The target is copper resistance protein CopC from an unclassified Sphingobium.

Target sequence: MAAMPGMGNMSDPGHDMSSMDDAKPVASTDTPPLKIVGPIDGATIGQRVAVVFEGPAQLSKYTMDNPEAAAHLHIALDDTELMPMGEQLISLGAKQYVFIFDLPTKPGRHTISLYWADRLHKKIENGVQTISVEVTGSK

Starting binder sequence: QKERERFERLLWEGIKRGFVKLAEEVERRGRVSSLESERRRFVSIIKKYLEEKGIKISEEELEESIKHFLSTFEAFIKWKEKLLEEAQ

Here is the predicted structure of the unmutated complex.
Amino acid sequence: MAAMPGMGNMSDPGHDMSSMDDAKPVASTDTPPLKIVGPIDGATIGQRVAVVFEGPAQLSKYTMDNPEAAAHLHIALDDTELMPMGEQLISLGAKQYVFIFDLPTKPGRHTISLYWADRLHKKIENGVQTISVEVTGSK
Amino acid sequence: QKERERFERLLWEGIKRGFVKLAEEVERRGRVSSLESERRRFVSIIKKYLEEKGIKISEEELEESIKHFLSTFEAFIKWKEKLLEEAQ
Repeated sequence: MAAMPGMGNMSDPGHDMSSMDDAKPVASTDTPPLKIVGPIDGATIGQRVAVVFEGPAQLSKYTMDNPEAAAHLHIALDDTELMPMGEQLISLGAKQYVFIFDLPTKPGRHTISLYWADRLHKKIENGVQTISVEVTGSK
Repeated sequence: QKERERFERLLWEGIKRGFVKLAEEVERRGRVSSLESERRRFVSIIKKYLEEKGIKISEEELEESIKHFLSTFEAFIKWKEKLLEEAQ
């Protein structure tokens, strides 16, 4: 029975990631939860992309321009990684942010990913958010 | 082409402004009206910004120019509505 309810339950069994850990997963670097709010999975978008996401309250503490950050935010379109600086991540209140970017992208099906990376720019696999989008030839 | 480049740059800034100002208004009101009403406000904020910059554009032309951002906008508004309801 445990397998069936996994939908909507958790991709992360350690519900409370804030402190009580045991082994050392990627969570040992204290990576707050992320969620892509929009675009929704399967959406049609242009080559200029607005991504709205939910993240930690002081997101600027988790960006490349904070030298004390143990992890920082990445946004990727397919294999092309972006590392937004704090001022590029526009707060919308309620732990929501928007990042708008423009990458040359062939029309067709692509992925958008949102994840943490460590100080060596290595992707932290736990908590990766990924959606599929259909990119048109227009902005 | 310089006029087109200026238009594209200002449109980009207008869209950011639309997200920010609408988010502030929703937070101040404490609720989401209808998706259609919020969309019209979003478009209106952008249009007003462009007009202040000397760009005349109809609502129909603006909606066409930003149509691919509207999916993200709608997802954001629905998520905001959900969060506001959970806070009650």

All structures and outcomes here are computed predictions, with no binding measurements behind them.

## Mutant 1: K16R

In helix 1 of the starting binder, K16 rests against target I90. What does K16R do?

The mutant is about level by the score, so the starting design remains the current lead. Arginine leans on target I100 instead, and binder W79 loses contact with target Q96. One long, positive side chain apparently substitutes for another here.

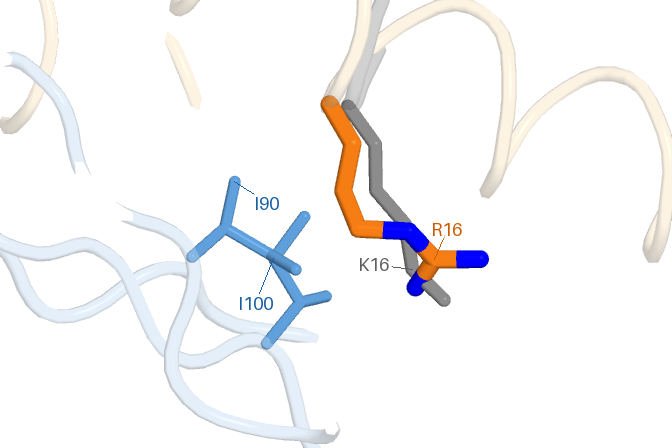
K16R beside target I90 and I100, with the old side chain gray, the new one orange and target residues blue. Here and below, any dashes link polar atoms that lie close in one sampled model; a bond that most other predictions lack is treated as absent in the text.

## Mutant 2: T72F

Binder T72, in helix 3, touches target G38, A50 and V52 and hydrogen-bonds to the A50 backbone. How does T72F fare?

It is far inferior by the score. Phenylalanine keeps those neighbors without the hydrogen bond, while binder S71 bonds to the target T44 backbone and binder W79 leaves target K35. The ring is probably too bulky for a spot so near the target's strands.

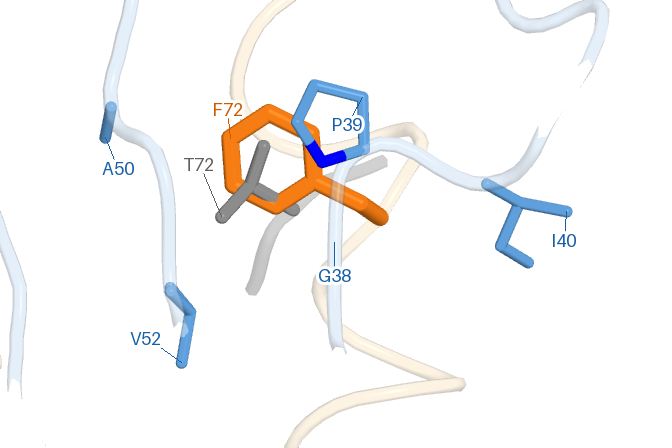
T72F among target G38, P39, I40, A50 and V52.

## Mutant 3: K16W

What happens when K16W puts tryptophan in place of the binder lysine lying on target I90?

By the score, the result is inferior. Tryptophan only grazes target I90 and I100, so it seems to give up the charge without gaining useful packing.

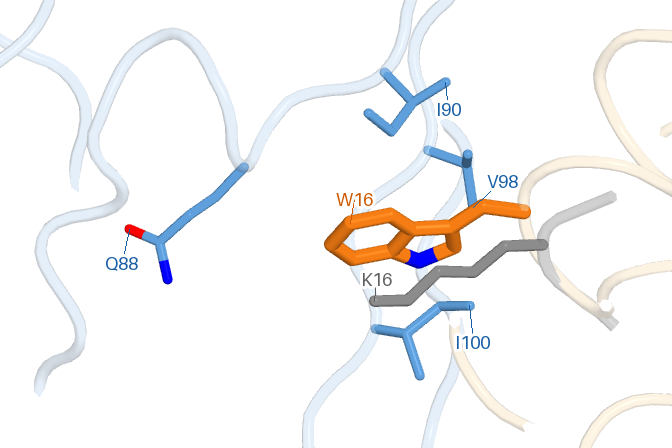
K16W with target Q88, I90, V98 and I100.

## Mutant 4: H68R

Binder H68, in helix 3, lies against target I45 and G46 and hydrogen-bonds to target S138. What follows from H68R?

This mutant is markedly inferior by the score. Arginine keeps both loop contacts and bonds to target T136 instead. Such similar contacts do not explain so large a drop.

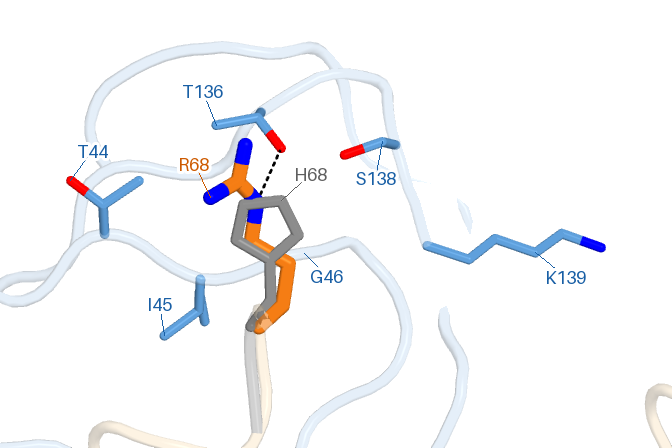
H68R near target I45, G46, T136 and S138.

## Mutant 5: F19K

From helix 1, binder F19 meets target A50, L92 and V98. How does F19K compare?

It is far inferior by the score, and the mutant cannot be placed reliably on the target. A likely cause is that this nonpolar patch offers nothing to offset burying a charge.

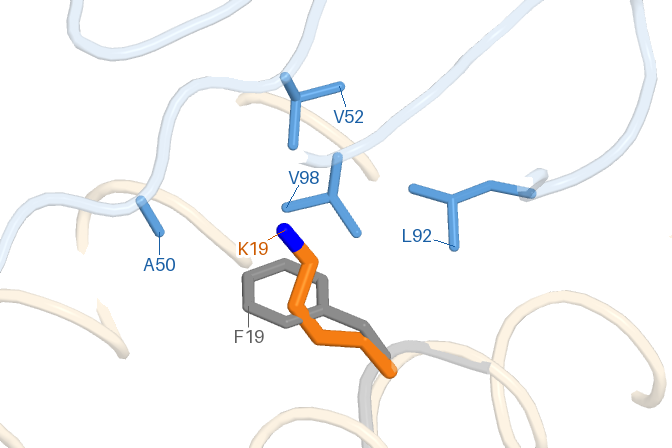
F19K laid onto the earlier design's pose, with target A50, V52, L92 and V98.

## Mutant 6: F76H

Binder F76, in helix 3, sits against target V52, L92 and Q96. What is the effect of F76H?

The mutant is inferior by the score, and by a wide margin. Histidine still touches target V52 and L92 and hydrogen-bonds to Q96. That bond presumably cannot repay the loss of a larger, more hydrophobic ring.

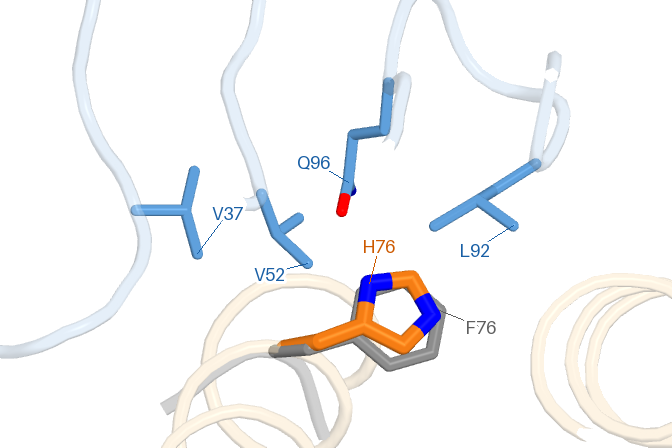
F76H with target V37, V52, L92 and Q96.

## Mutant 7: K82E

Binder K82, in helix 3, has no lasting contact with the target. What comes of reversing its charge with K82E?

The score is essentially unchanged, and the swap is not kept. Glutamate finds no steady partner either, which probably explains the indifference.

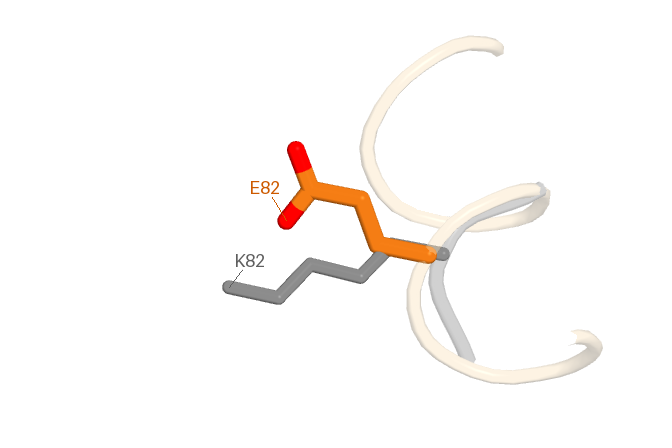
K82E, with no target residue close enough to draw.

## Mutant 8: A23V

Binder A23, in helix 1, touches target L92. Where does A23V rank?

By the score it is far inferior to the current lead. Valine still meets target L92 and binder F19 gains target V52, but binder K80 loses its hydrogen bond to the L92 backbone. The branched side chain may disturb a close fit.

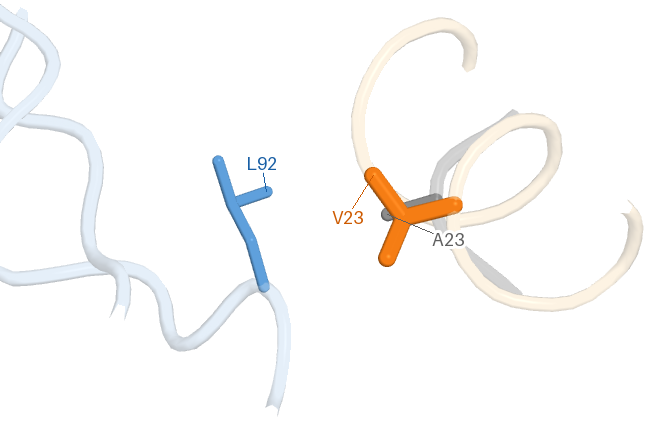
A23V beside target L92.

## Mutant 9: F76Q

F76Q puts glutamine where the binder's ring meets target V52, L92 and Q96. What results?

The mutant is far inferior by the score, with no dependable modelled pose. Together with F76H, this suggests that target V52 and L92 need a hydrophobic partner.

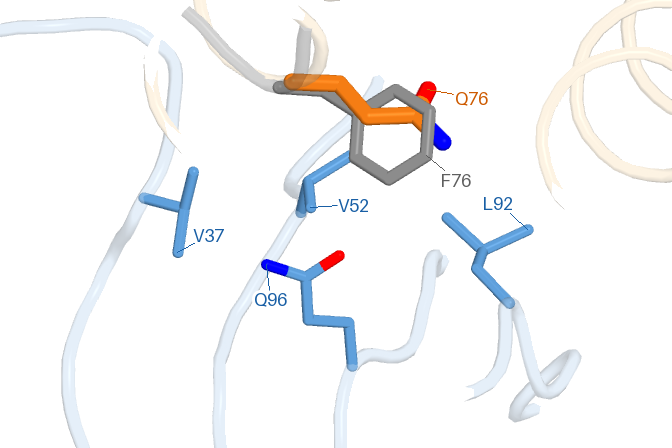
F76Q laid onto the earlier design's pose, with target V37, V52, L92 and Q96.

## Mutant 10: K16M

K16M replaces the binder lysine on target I90 with an uncharged chain of similar length. How does it do?

It proves inferior by the score, even though methionine reaches target I90, V98 and I100. Since arginine is tolerated and both neutral swaps lose ground, positive charge or polarity may matter more here than added packing.

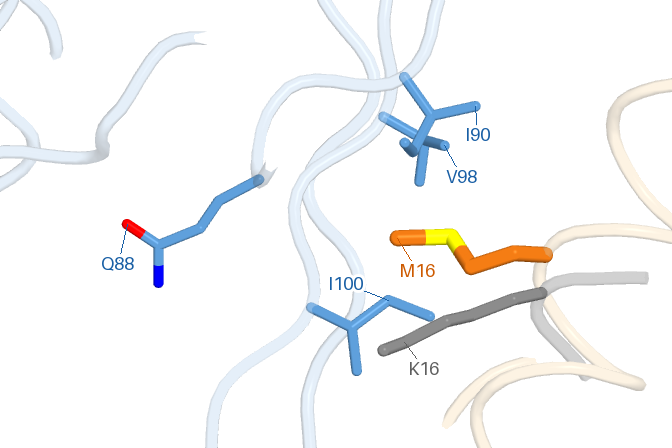
K16M with target Q88, I90, V98 and I100.

## Mutant 11: T72I

Binder T72 contacts target G38, A50 and V52, with its hydroxyl bonded to the A50 backbone. What does T72I change?

The two designs are roughly tied by the score, and threonine stays. Isoleucine touches target G38, P39 and A50 without the hydrogen bond. Binder F19 gains target V52, binder W79 loses target Q96, and binder K80 loses its bond to target L92. A compact, branched shape thus seems more important than the hydroxyl.

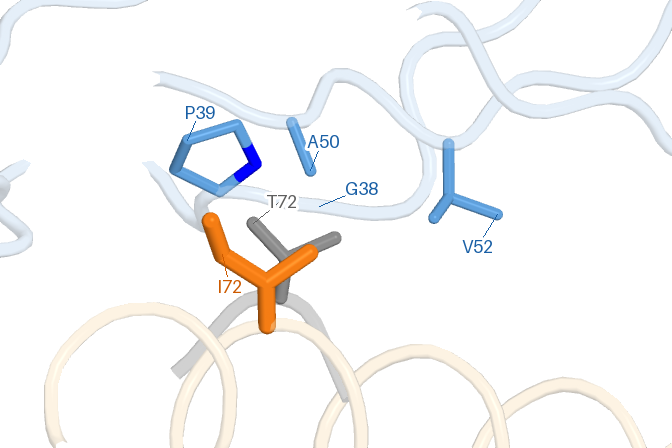
T72I, with the old binder laid onto the new pose, near target G38, P39, A50 and V52.

## Mutant 12: T72Y

T72Y brings a hydroxyl-bearing ring to the same binder position, facing target G38, A50 and V52. How does it rank?

Tyrosine is far inferior by the score, and the mutant's placement is uncertain. As with phenylalanine, crowding is the likely cause.

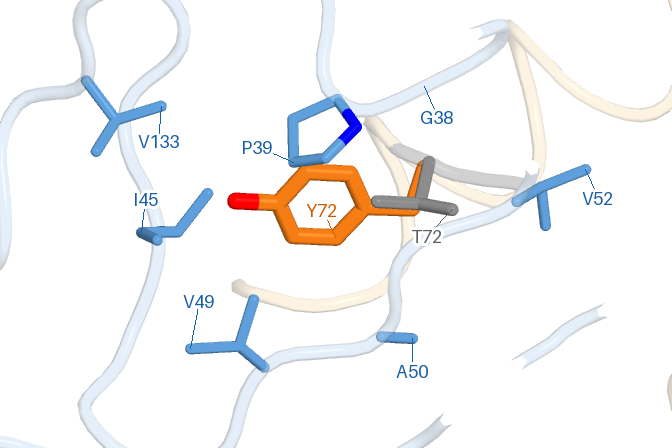
T72Y laid onto the earlier design's pose, near target G38, P39, A50 and V52.

## Mutant 13: W79R

Binder W79, in helix 3, lies across target K35, V37, E54 and Q96. What does W79R do?

The mutant is superior by the score and becomes the current lead. Arginine keeps contact with target K35, V37 and E54 and forms a salt bridge with E54, which plausibly outweighs repulsion from the nearby K35. Elsewhere, binder F19 gains target V52 and binder K80 hydrogen-bonds to target Q96.

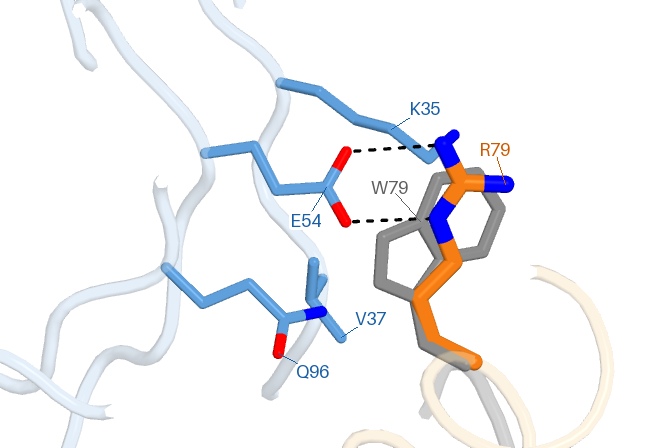
W79R with target K35, V37, E54 and Q96.

## Mutant 14: A23Y

The current lead, now carrying W79R, has A23 against target L92. What follows from A23Y?

This swap is inferior by the score. Tyrosine touches target L92 and G93. Both replacements suggest that alanine's small size suits this spot, though size alone cannot explain why valine costs more.

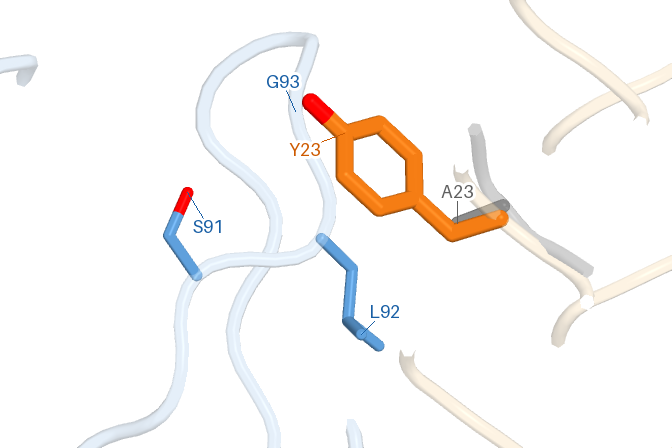
A23Y beside target S91, L92 and G93.

## Mutant 15: S71K

Binder S71, in helix 3, just brushes target A43. How does S71K fare?

It comes out about even by the score and is not adopted. Lysine only skims target T44, and binder H68 loses its hydrogen bond to target S138. The position appears too peripheral to matter much.

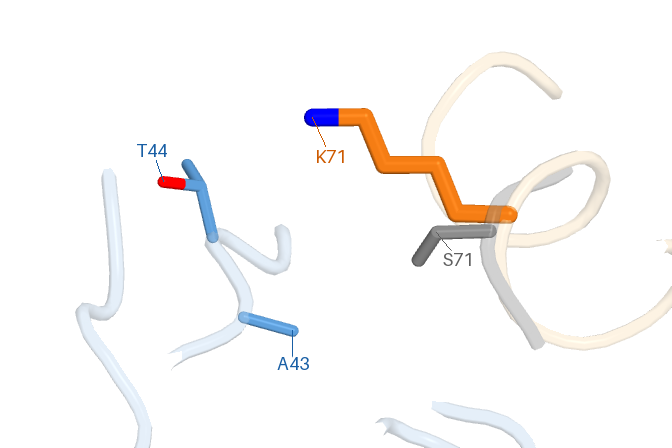
S71K near target A43 and T44.

## Mutant 16: W12F

Binder W12, in helix 1, covers target R48, I100, F101 and D102. What is the effect of W12F?

By the score the two are comparable, so tryptophan stays. Phenylalanine retains only target R48 and I100, suggesting that a smaller aromatic ring supplies most of what is needed.

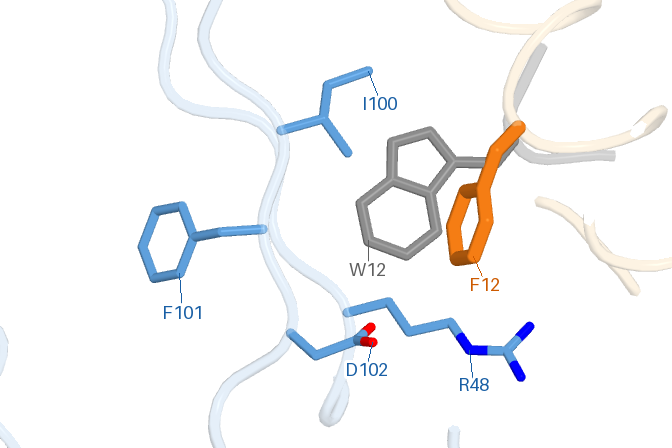
W12F with target R48, I100, F101 and D102.

## Mutant 17: F69E

In the current lead, F69 of helix 3 rests on target R48, V49, A50 and I100. What happens with F69E?

Glutamate is superior by the score, making W79R+F69E the current lead. It touches only target R48, forming a salt bridge. Binder I15 now meets R48, binder S65 gains a backbone hydrogen bond with it, and binder W12 loses contact with it. Binder H68 shifts its bond from target S138 to the target T44 backbone. Pairing the arginine's charge seems worth more than the lost hydrophobic contacts.

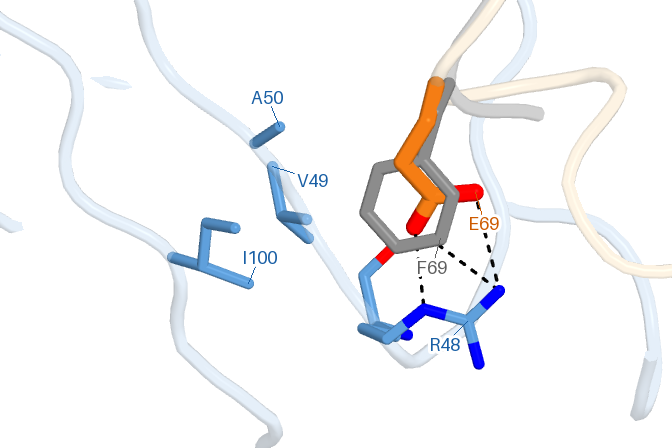
F69E with target R48, V49, A50 and I100.

## Mutant 18: E27L

Binder E27, in helix 1, makes only glancing contact with target A94. Where does E27L rank?

It is on a par with the current lead by the score and is not kept. Leucine makes no consistent target contact, so this position probably lies outside the working interface.

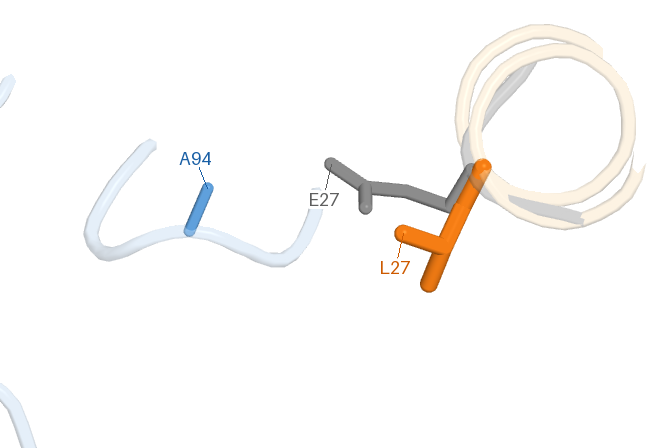
E27L near target A94.

## What the predictions favor

The best design overall carries W79R+F69E and is far superior to the start by the score, with a confidently predicted interface.

Final sequence: QKERERFERLLWEGIKRGFVKLAEEVERRGRVSSLESERRRFVSIIKKYLEEKGIKISEEELEESIKHELSTFEAFIKRKEKLLEEAQ

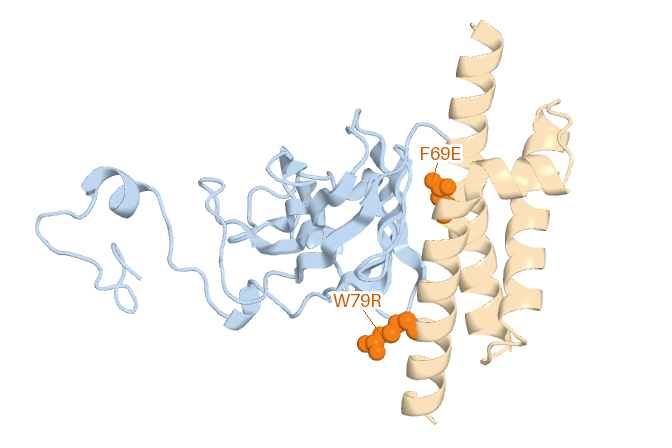
The whole final complex, with the target pale blue, the binder pale orange and the W79R+F69E side chains as orange spheres.

The predictions favor a hydrophobic center, with binder F19 and F76 covering the target's strand surface around A50, V52, L92 and V98. Beside them, binder position 23 does best with alanine, and position 72 with a compact, branched threonine or isoleucine. Around this center, predicted binding benefits from salt bridges: binder E69 joins binder E8 at target R48, and binder R79 pairs with target E54.

Elsewhere on the binder, the predictions favor histidine over arginine at 68, and accept tryptophan or phenylalanine at 12 and lysine or arginine at 16. The swaps tried at 27, 71 and 82 make little difference. The predictions argue against lysine at 19, polar residues at 76, aromatic rings at 72, larger side chains at 23 and hydrophobic replacements at 16.